# Side-chain swaps in an antibody against a Pseudonocardiaceae globin

The target was a globin from Pseudonocardiaceae, possibly one domain of it: MPEQQSLYDRLGGIYAIAGAVDILVDRLFANASVNANEGVHAHHGDPANAPGYKFLVTAWSVQAAGGPQCYPGMDMVTAHETLKITDEQFDAVALEISSTLNFCGVPTPEHTEFMEIIESYRSEVVEQRPKVA

The starting antibody Fv, with heavy (H:) and light (L:) chains each numbered sequentially, was: VH: DVQLQESGPSLVKPSQTLSLTCSVTGDSVSRKFWSWIRKFPGNRLEYMGYVSPVGLAFYNPSLKSRISITRDTSKNQYYLDLNSVTTEDTATYYCANHKLRYWGQGTLVTVSA VL: DIVLTQSPATLSVTPGNSVSLSCRASQSIGSALHWYQQKSHESPRLLIKYASTLMSGIPSRFSGSGSGTDFTLSINSVETEDFGMYFCQQSYIELKTFGGGTKLEIK

This is the structural model for those sequences.
Amino acid sequence: MPEQQSLYDRLGGIYAIAGAVDILVDRLFANASVNANEGVHAHHGDPANAPGYKFLVTAWSVQAAGGPQCYPGMDMVTAHETLKITDEQFDAVALEISSTLNFCGVPTPEHTEFMEIIESYRSEVVEQRPKVA
Amino acid sequence: DVQLQESGPSLVKPSQTLSLTCSVTGDSVSRKFWSWIRKFPGNRLEYMGYVSPVGLAFYNPSLKSRISITRDTSKNQYYLDLNSVTTEDTATYYCANHKLRYWGQGTLVTVSA
Amino acid sequence: DIVLTQSPATLSVTPGNSVSLSCRASQSIGSALHWYQQKSHESPRLLIKYASTLMSGIPSRFSGSGSGTDFTLSINSVETEDFGMYFCQQSYIELKTFGGGTKLEIK
């Protein structure tokens, strides 16, 4: 029975998630390793894109954490797979997310759960080379 | 490699719940996204939704009030439940991975009195 | 929802000739368009991902092109094994949608 709150609720709902995303997006826009990928990350370097990106990342995070199915943006796998993301680039983003959660004081259980969601995308967005026969 | 196989009844009465199982081998249900798709008579394909690696689901809005996609990671299986079916739910049902590269063989479910 | 419109609905061809199948999206989807073949009593088979990337094991006579709203699957020198249904599918948004299909049949 469902006395357990969703991760979305345990993260504090839309206002708390939006606050963390505000910090995260600023960190991502400033991170040289993340910005080394030229595709969509070119938009991460333009301050004019920040409000829209913060909205989309907030909506995605709300949905991914078990809140309302409200994300209106590009499929997250599609958005990142077409950028030819490497494991190193994935790690750089994951590190920024983890660091931001720590900075915001997110407790260990919620931090772990959210990072599991992030990590679950690695196999879908990082292109793996076929093994040579 | 990755193999998926649908199982469940081939005939369901109107107003009942259609329940299907997808058994996955060669990959983990608990670590990836897994989908359900159906194909109506007349060759129209419809994406129904997915279950995520953490057990949360995404549903086609047209089905949202009637659909449930769940999993049992100990059996490496995931499930489709579609409530209150009508004859318009008659279709071949497929399970597939997230990128729709690997598909099950499909199972025809007929909804008839 | 993103609607994909395939044309023609049926395409009759003599083996050895070349054909092109069309898929048009109701909005720009970049290159997030994929092509499938489905023969009778079989599951869909992914031929081309992201408009133009040929999947491993698919014959090189298949190719794809296009971006935005207009996409084409080309089959050079059609072989008898190529007859069947062809579907396009978009993954631009989370709600995947499919085209209505083109039936490729022997003339």

No binder here was made or tested; all structures and binding effects are predictions.

## Round 1: H:phenylalanine 33 to isoleucine

H:Phe33, in CDR-H1, rested against the target's helical Tyr121. The swap was predicted to be strongly unfavorable, so the starting sequence remained the working design. Isoleucine still reached Tyr121, while L:Tyr50 lost the target's Thr82. The smaller side chain may have fitted these surroundings less well, though the contacts hardly explained so large a drop.

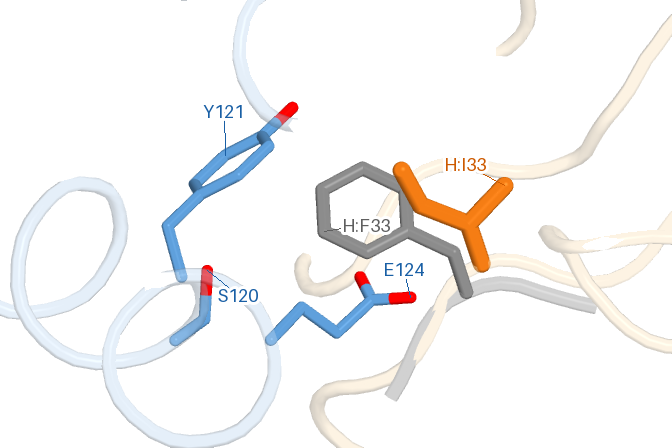
H:phenylalanine 33 to isoleucine beside Tyr121, with the old side chain gray, the new orange and target residues blue. Each close-up shows one of several predicted models, with close polar atoms joined by dashes; only those that persist from model to model count as bonds in the text.

## Round 2: H:phenylalanine 33 to valine, H:leucine 56 to tryptophan, H:histidine 98 to asparagine

H:Phe33 met Tyr121, H:Leu56 grazed Ala64 through Gly66, and H:His98 touched Val77 and hydrogen-bonded to Glu124. Predicted binding worsened sharply, and the swaps were dropped. No reliable binding arrangement emerged, leaving the cause unresolved.

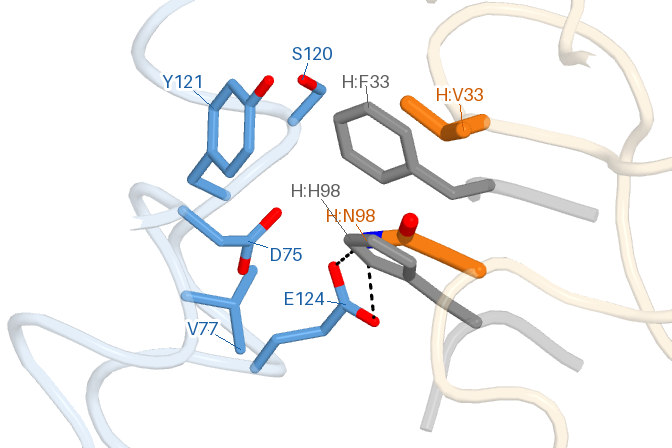
H:histidine 98 to asparagine and H:phenylalanine 33 to valine near Tyr121 and Glu124.

## Round 3: H:proline 53 to glycine, H:leucine 56 to glutamate, L:isoleucine 93 to serine

H:Pro53 lay against Ser120; H:Leu56 brushed Ala64 through Gly66, and L:Ile93 brushed Gly73 and Asp75. Computed affinity came out far behind the working design's. The discarded variant's placement was uncertain, but every swap removed nonpolar surface, a plausible cost.

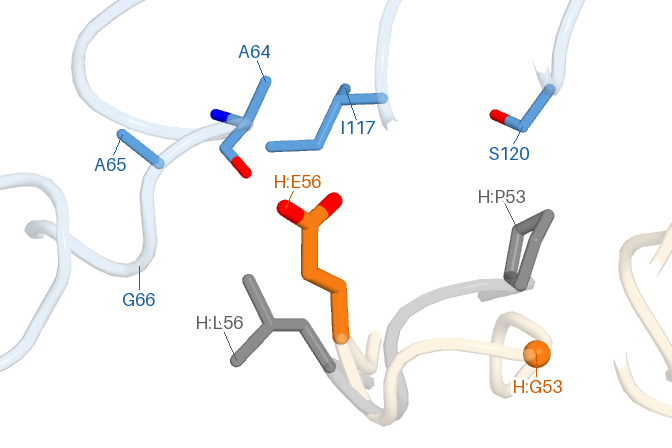
H:leucine 56 to glutamate and H:proline 53 to glycine, overlaid on the earlier pose near Ala65 and Ser120.

## Round 4: H:lysine 99 to asparagine

H:Lys99, in CDR-H3, formed a salt bridge with Glu81 and hydrogen-bonded to the Glu124 backbone. With asparagine there, the binder was expected to bind far more loosely, so lysine stayed. No dependable pose emerged; short, neutral asparagine probably lacked the reach and charge for this acidic patch.

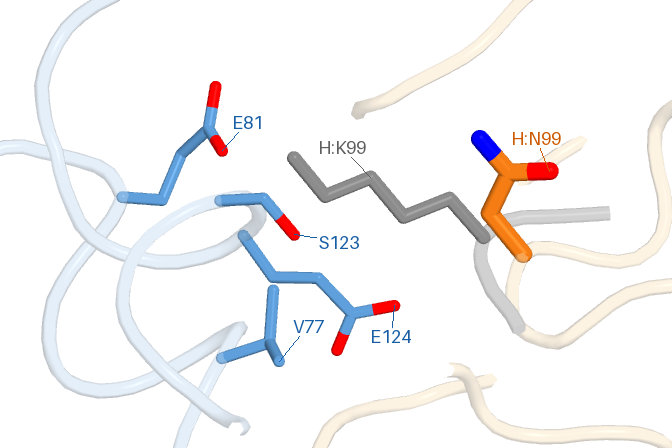
H:lysine 99 to asparagine near Glu81 and Glu124.

## Round 5: H:tyrosine 59 to arginine, L:isoleucine 93 to valine, L:glutamate 94 to alanine, L:lysine 96 to arginine

H:Tyr59's backbone hydrogen-bonded to Gln69, and L:Glu94 to Gln63. Around Asp75, L:Ile93 made glancing contact, L:Glu94 brought a like charge, and L:Lys96 formed a salt bridge. The modelled complex was likely far looser, and nothing was kept. Without a trustworthy pose, no swap could be singled out.

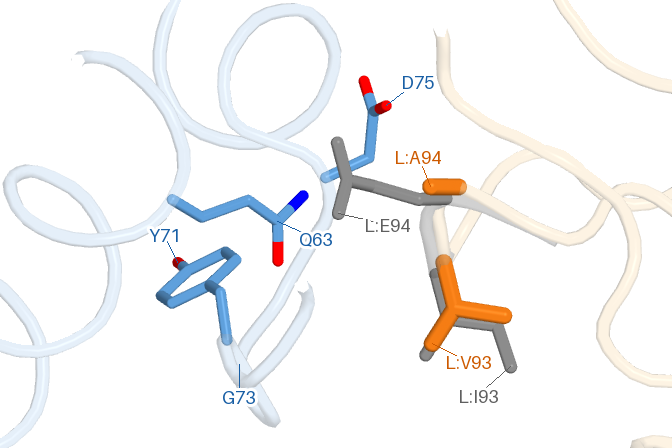
L:glutamate 94 to alanine and L:isoleucine 93 to valine, overlaid on the earlier pose near Gln63 and Asp75.

## Round 6: L:isoleucine 93 to tyrosine

L:Ile93, in CDR-L3, only skimmed the target loop at Gly73 and Asp75. The swap was predicted to be favorable and entered the working design. Tyrosine settled against Gly73. Glycine leaves its backbone exposed, and a flat ring probably covered it better than a branched chain could.

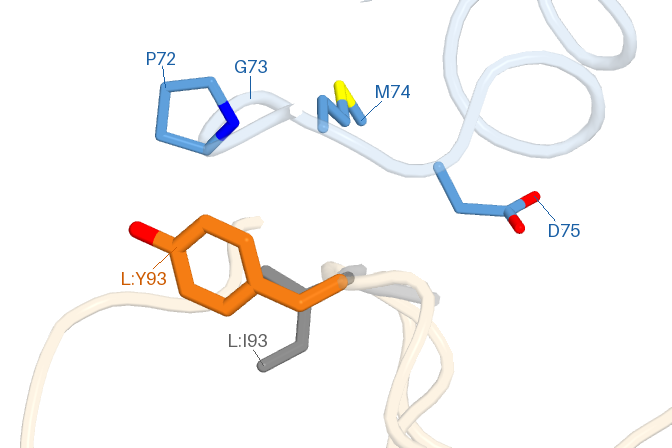
L:isoleucine 93 to tyrosine beside Gly73.

## Round 7: H:lysine 32 to serine, H:valine 54 to tyrosine, L:tyrosine 93 to histidine, L:glutamate 94 to tyrosine

H:Lys32 grazed Ser123, H:Val54 met Ile117, L:Tyr93 covered Gly73, and L:Glu94 bonded to Gln63. The computed binding verdict was much worse, and the set was rejected. The variant could not be placed reliably; crowding by the new tyrosines was one possibility.

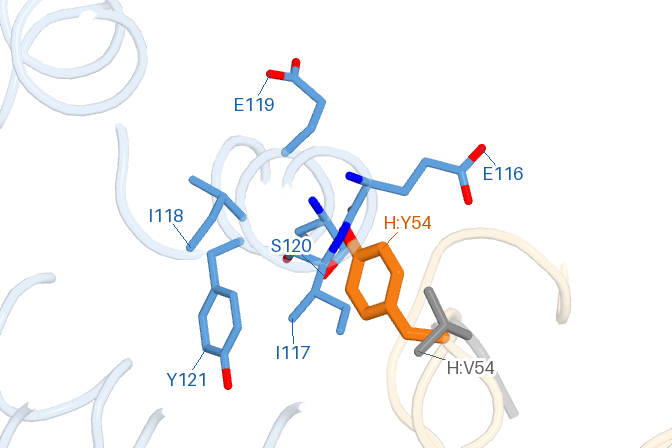
H:valine 54 to tyrosine, overlaid on the earlier pose near Ile117.

## Round 8: H:leucine 56 to isoleucine, L:glycine 30 to glutamate, L:serine 91 to alanine

H:Leu56 now lay against Ala65 and Gly66, L:Gly30 had no stable partner, and L:Ser91 hydrogen-bonded to Thr78 through backbone and side chain. Predicted affinity came out ahead, and all three swaps were carried forward.

H:Ile56 kept leucine's partners, L:Glu30 brushed Met74, and L:Ala91 retained the backbone bond, suggesting the hydroxyl was dispensable. Framework L:Lys49 gained a salt bridge to Glu81, which may have helped, though no swap could be credited alone.

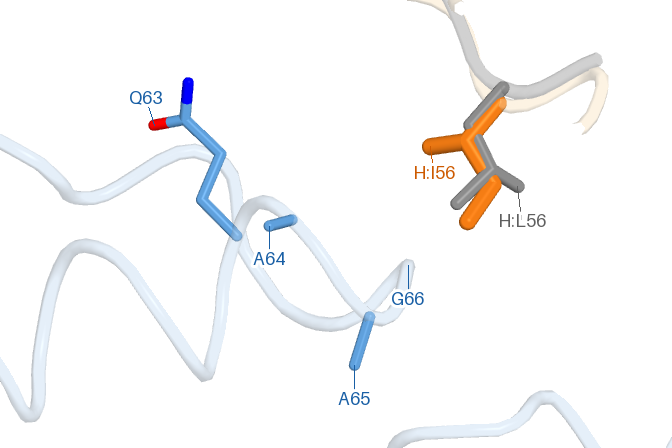
H:leucine 56 to isoleucine beside Ala65 and Gly66.

## Round 9: H:proline 53 to leucine, H:tyrosine 59 to isoleucine, L:glutamate 94 to proline

H:Pro53 touched Ser120, H:Tyr59 bonded to Gln69, and L:Glu94 bonded to Gln63 while touching Tyr71. This variant was expected to bind much more loosely and was discarded. H:Leu53 added Ile117 and H:Ile59 kept its backbone bond. L:Pro94 removed the like charge near Asp75 but lost the Gln63 bond, perhaps the greater cost.

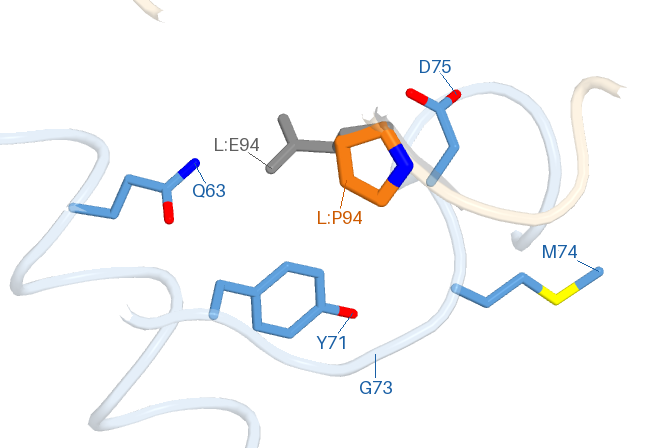
L:glutamate 94 to proline near Gln63, Tyr71 and Asp75.

## Round 10: H:lysine 32 to glycine, H:lysine 99 to arginine, L:isoleucine 29 to valine, L:tyrosine 93 to asparagine

H:Lys32 grazed Ser123, H:Lys99 bridged to Glu81, L:Ile29 had no lasting contact, and L:Tyr93 covered Gly73. The predicted complex was far looser, so the working design stood. H:Arg99 bridged to both Glu81 and Glu124, but L:Asn93 only skimmed Gly73, and L:Lys49 and L:Tyr50 lost their bonds to Glu81. Those losses probably outweighed the added bridge.

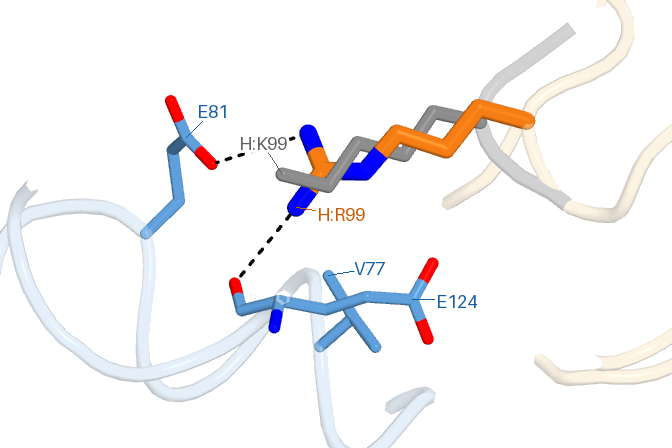
H:lysine 99 to arginine near Glu81 and Glu124.

## Round 11: H:arginine 31 to lysine, H:phenylalanine 33 to isoleucine, H:valine 54 to glycine, L:serine 31 to tyrosine

H:Arg31 brushed Ser120, H:Phe33 met Tyr121, H:Val54 met Ile117, and L:Ser31 had no steady partner. The combination was computed to be favorable and became the working design.

H:Lys31 and H:Ile33 kept their predecessors' partners, and L:Tyr31 hydrogen-bonded to the Thr78 backbone. H:Gly54 gave up contact, perhaps making room, since H:Pro53 gained Glu116 and Ile117, and H:Ile56 traded Gly66 for Leu7. H:Ile33, costly alone in round 1, was evidently tolerated in this setting.

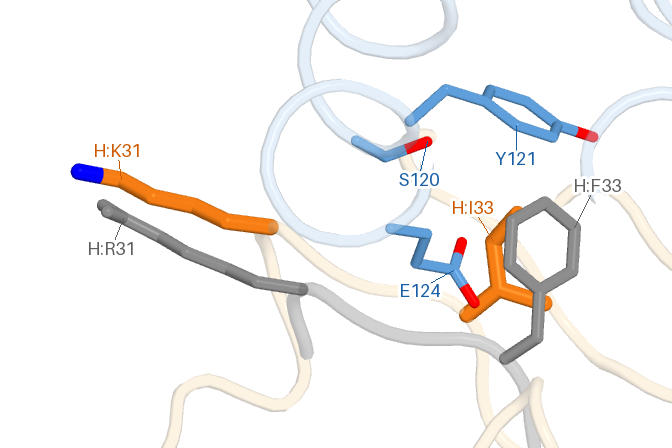
H:phenylalanine 33 to isoleucine and H:arginine 31 to lysine near Ser120 and Tyr121.

## Round 12: H:isoleucine 56 to asparagine, L:tyrosine 92 to valine, L:glutamate 94 to histidine, L:lysine 96 to leucine

H:Ile56 touched Leu7 and Ala65, L:Tyr92 lay against Met74, L:Glu94 bonded to Gln63, and L:Lys96 paired with Asp75. Predicted binding worsened greatly, and none was kept. No credible pose emerged; removing the charge partner of Asp75 was one likely contributor.

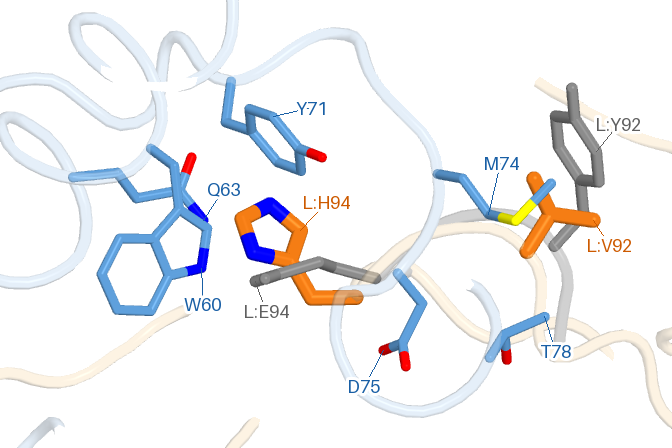
L:glutamate 94 to histidine and L:tyrosine 92 to valine, overlaid on the earlier pose near Gln63 and Met74.

## Round 13: H:isoleucine 33 to asparagine, L:tyrosine 50 to aspartate, L:serine 56 to tyrosine, L:glutamate 94 to arginine

H:Ile33 met Tyr121, L:Tyr50 touched Thr78 and hydrogen-bonded to Glu81, L:Ser56 had no stable contact, and L:Glu94 bonded to Gln63. Computed affinity fell far behind, and the set was dropped. H:Asn33 bonded to Glu124, L:Tyr56 grazed Lys131, and L:Arg94 bonded to Gln63 and the Tyr71 backbone. However, Tyr121 packing at H:33 vanished, and L:Asp50 probably repelled Glu81.

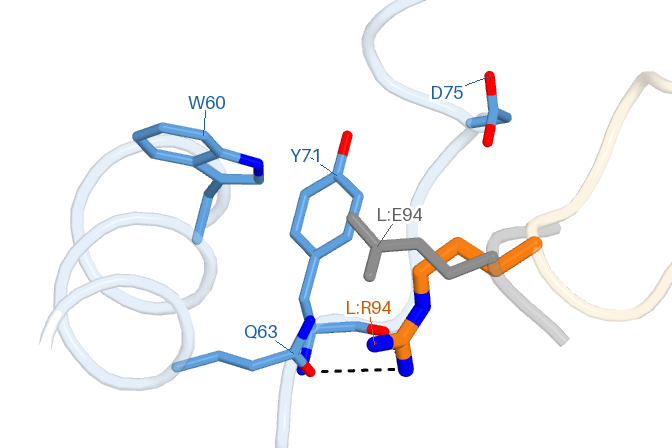
L:glutamate 94 to arginine near Gln63 and Tyr71.

## Round 14: H:lysine 31 to isoleucine, H:alanine 57 to threonine, L:tyrosine 31 to leucine

H:Lys31 grazed Ser120, H:Ala57 grazed Gln69, and L:Tyr31 bonded to the Thr78 backbone. The variant was expected to bind about as before and was not adopted. The heavy-chain replacements stayed peripheral, L:Leu31 lost the bond, and H:Pro53 lost Ile117, suggesting neither contact was essential.

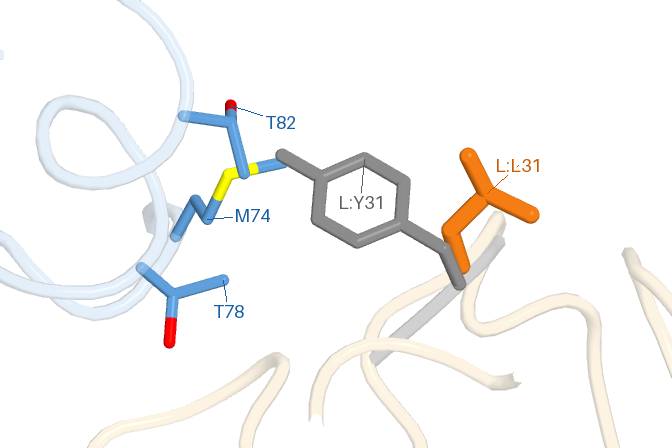
L:tyrosine 31 to leucine near Thr78.

## Round 15: H:lysine 99 to arginine, L:tyrosine 50 to threonine, L:tyrosine 92 to arginine

H:Lys99 and L:Tyr50 both engaged Glu81, while L:Tyr92 touched Met74 and paired backbones with Asp75. The modelled complex was likely looser, so the working design stayed. Both arginines preserved their predecessors' contacts, but L:Thr50 scarcely reached Glu81, making the missing tyrosine there the likeliest cause.

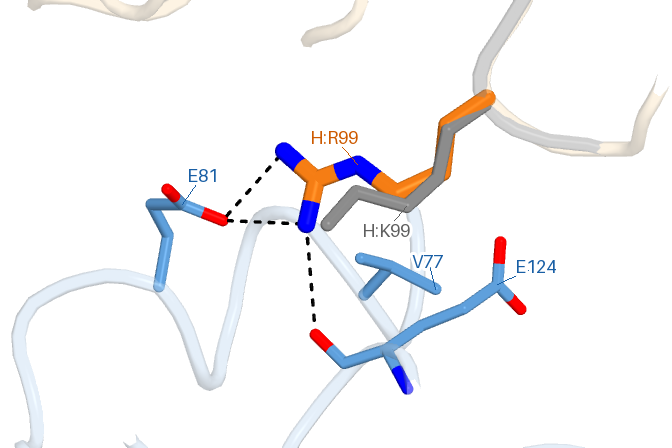
H:lysine 99 to arginine near Val77, Glu81 and Glu124.

## Round 16: H:histidine 98 to lysine

H:His98 touched Tyr121 and hydrogen-bonded to Glu124. The swap had essentially no predicted effect, and histidine stayed. Lysine instead formed a salt bridge with Asp75 and touched Val77, apparently an even trade.

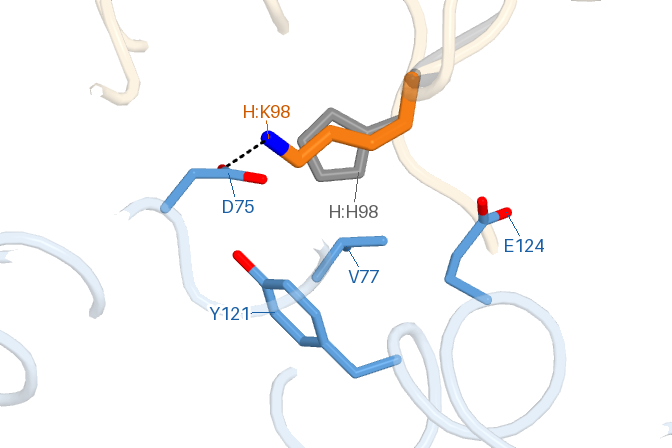
H:histidine 98 to lysine among Asp75, Val77, Tyr121 and Glu124.

## Round 17: H:isoleucine 33 to tyrosine, H:proline 53 to isoleucine, L:tyrosine 50 to glutamate, L:serine 56 to glycine

H:Ile33 met Tyr121, H:Pro53 lay along Glu116, Ile117 and Ser120, L:Tyr50 bonded to Glu81, and L:Ser56 had no steady partner. The computed binding verdict was far worse, and the swaps were rejected. H:Tyr33 added a hydrogen bond to Tyr121 and H:Ile53 kept proline's partners, but H:Ile56 lost Leu7, and L:Glu50 faced Glu81, probably repelling it.

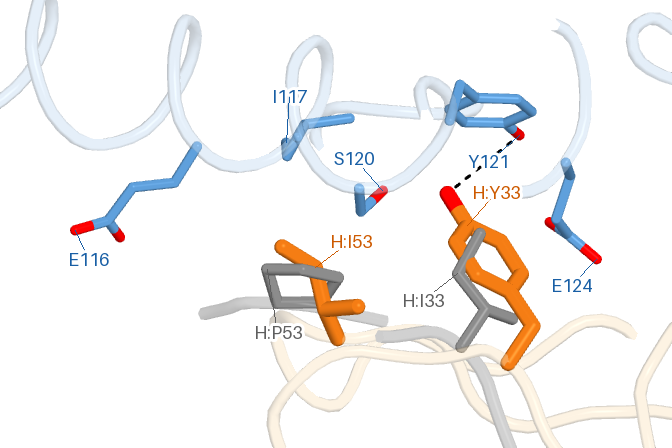
H:proline 53 to isoleucine and H:isoleucine 33 to tyrosine near Ile117, Ser120 and Tyr121.

## What the target wants from a binder

The best design, combining rounds 6, 8 and 11, was predicted to bind far better than the start, with a confidently modelled interface: VH: DVQLQESGPSLVKPSQTLSLTCSVTGDSVSKKIWSWIRKFPGNRLEYMGYVSPGGIAFYNPSLKSRISITRDTSKNQYYLDLNSVTTEDTATYYCANHKLRYWGQGTLVTVSA VL: DIVLTQSPATLSVTPGNSVSLSCRASQSIEYALHWYQQKSHESPRLLIKYASTLMSGIPSRFSGSGSGTDFTLSINSVETEDFGMYFCQQAYYELKTFGGGTKLEIK

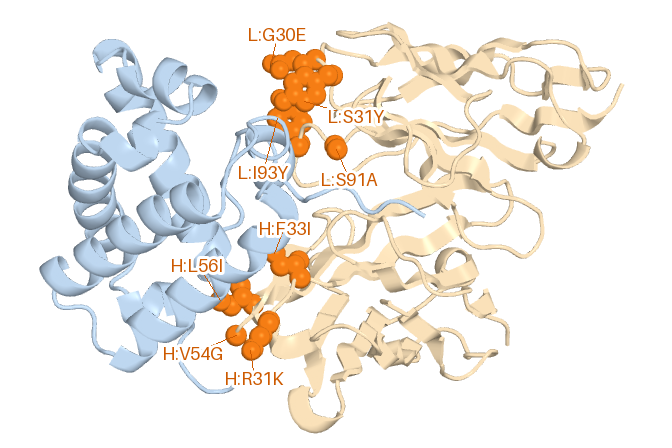
The final complex, with the target pale blue, the binder pale orange and side chains differing from the start as orange spheres.

The predictions favored long, positive side chains against the target's acids: H:Lys99 and L:Lys49 at Glu81, and L:Lys96 at Asp75. Either histidine or lysine served at H:98. They favored tyrosines at L:50 against Thr78 and Glu81, and at L:93 over Gly73. Nonpolar side chains at H:33, H:53 and H:56 covered the helical Tyr121, Ile117, Leu7 and Ala65. H:Phe58 and L:Tyr92 added packing at Gln69 and Met74, with backbone bonds from H:59, L:91 and L:92.

The predictions argued against a short, neutral residue at H:99 and, less directly, an acid at L:50. Every variant replacing L:Glu94 or H:Pro53 also fared much worse, though always alongside other swaps.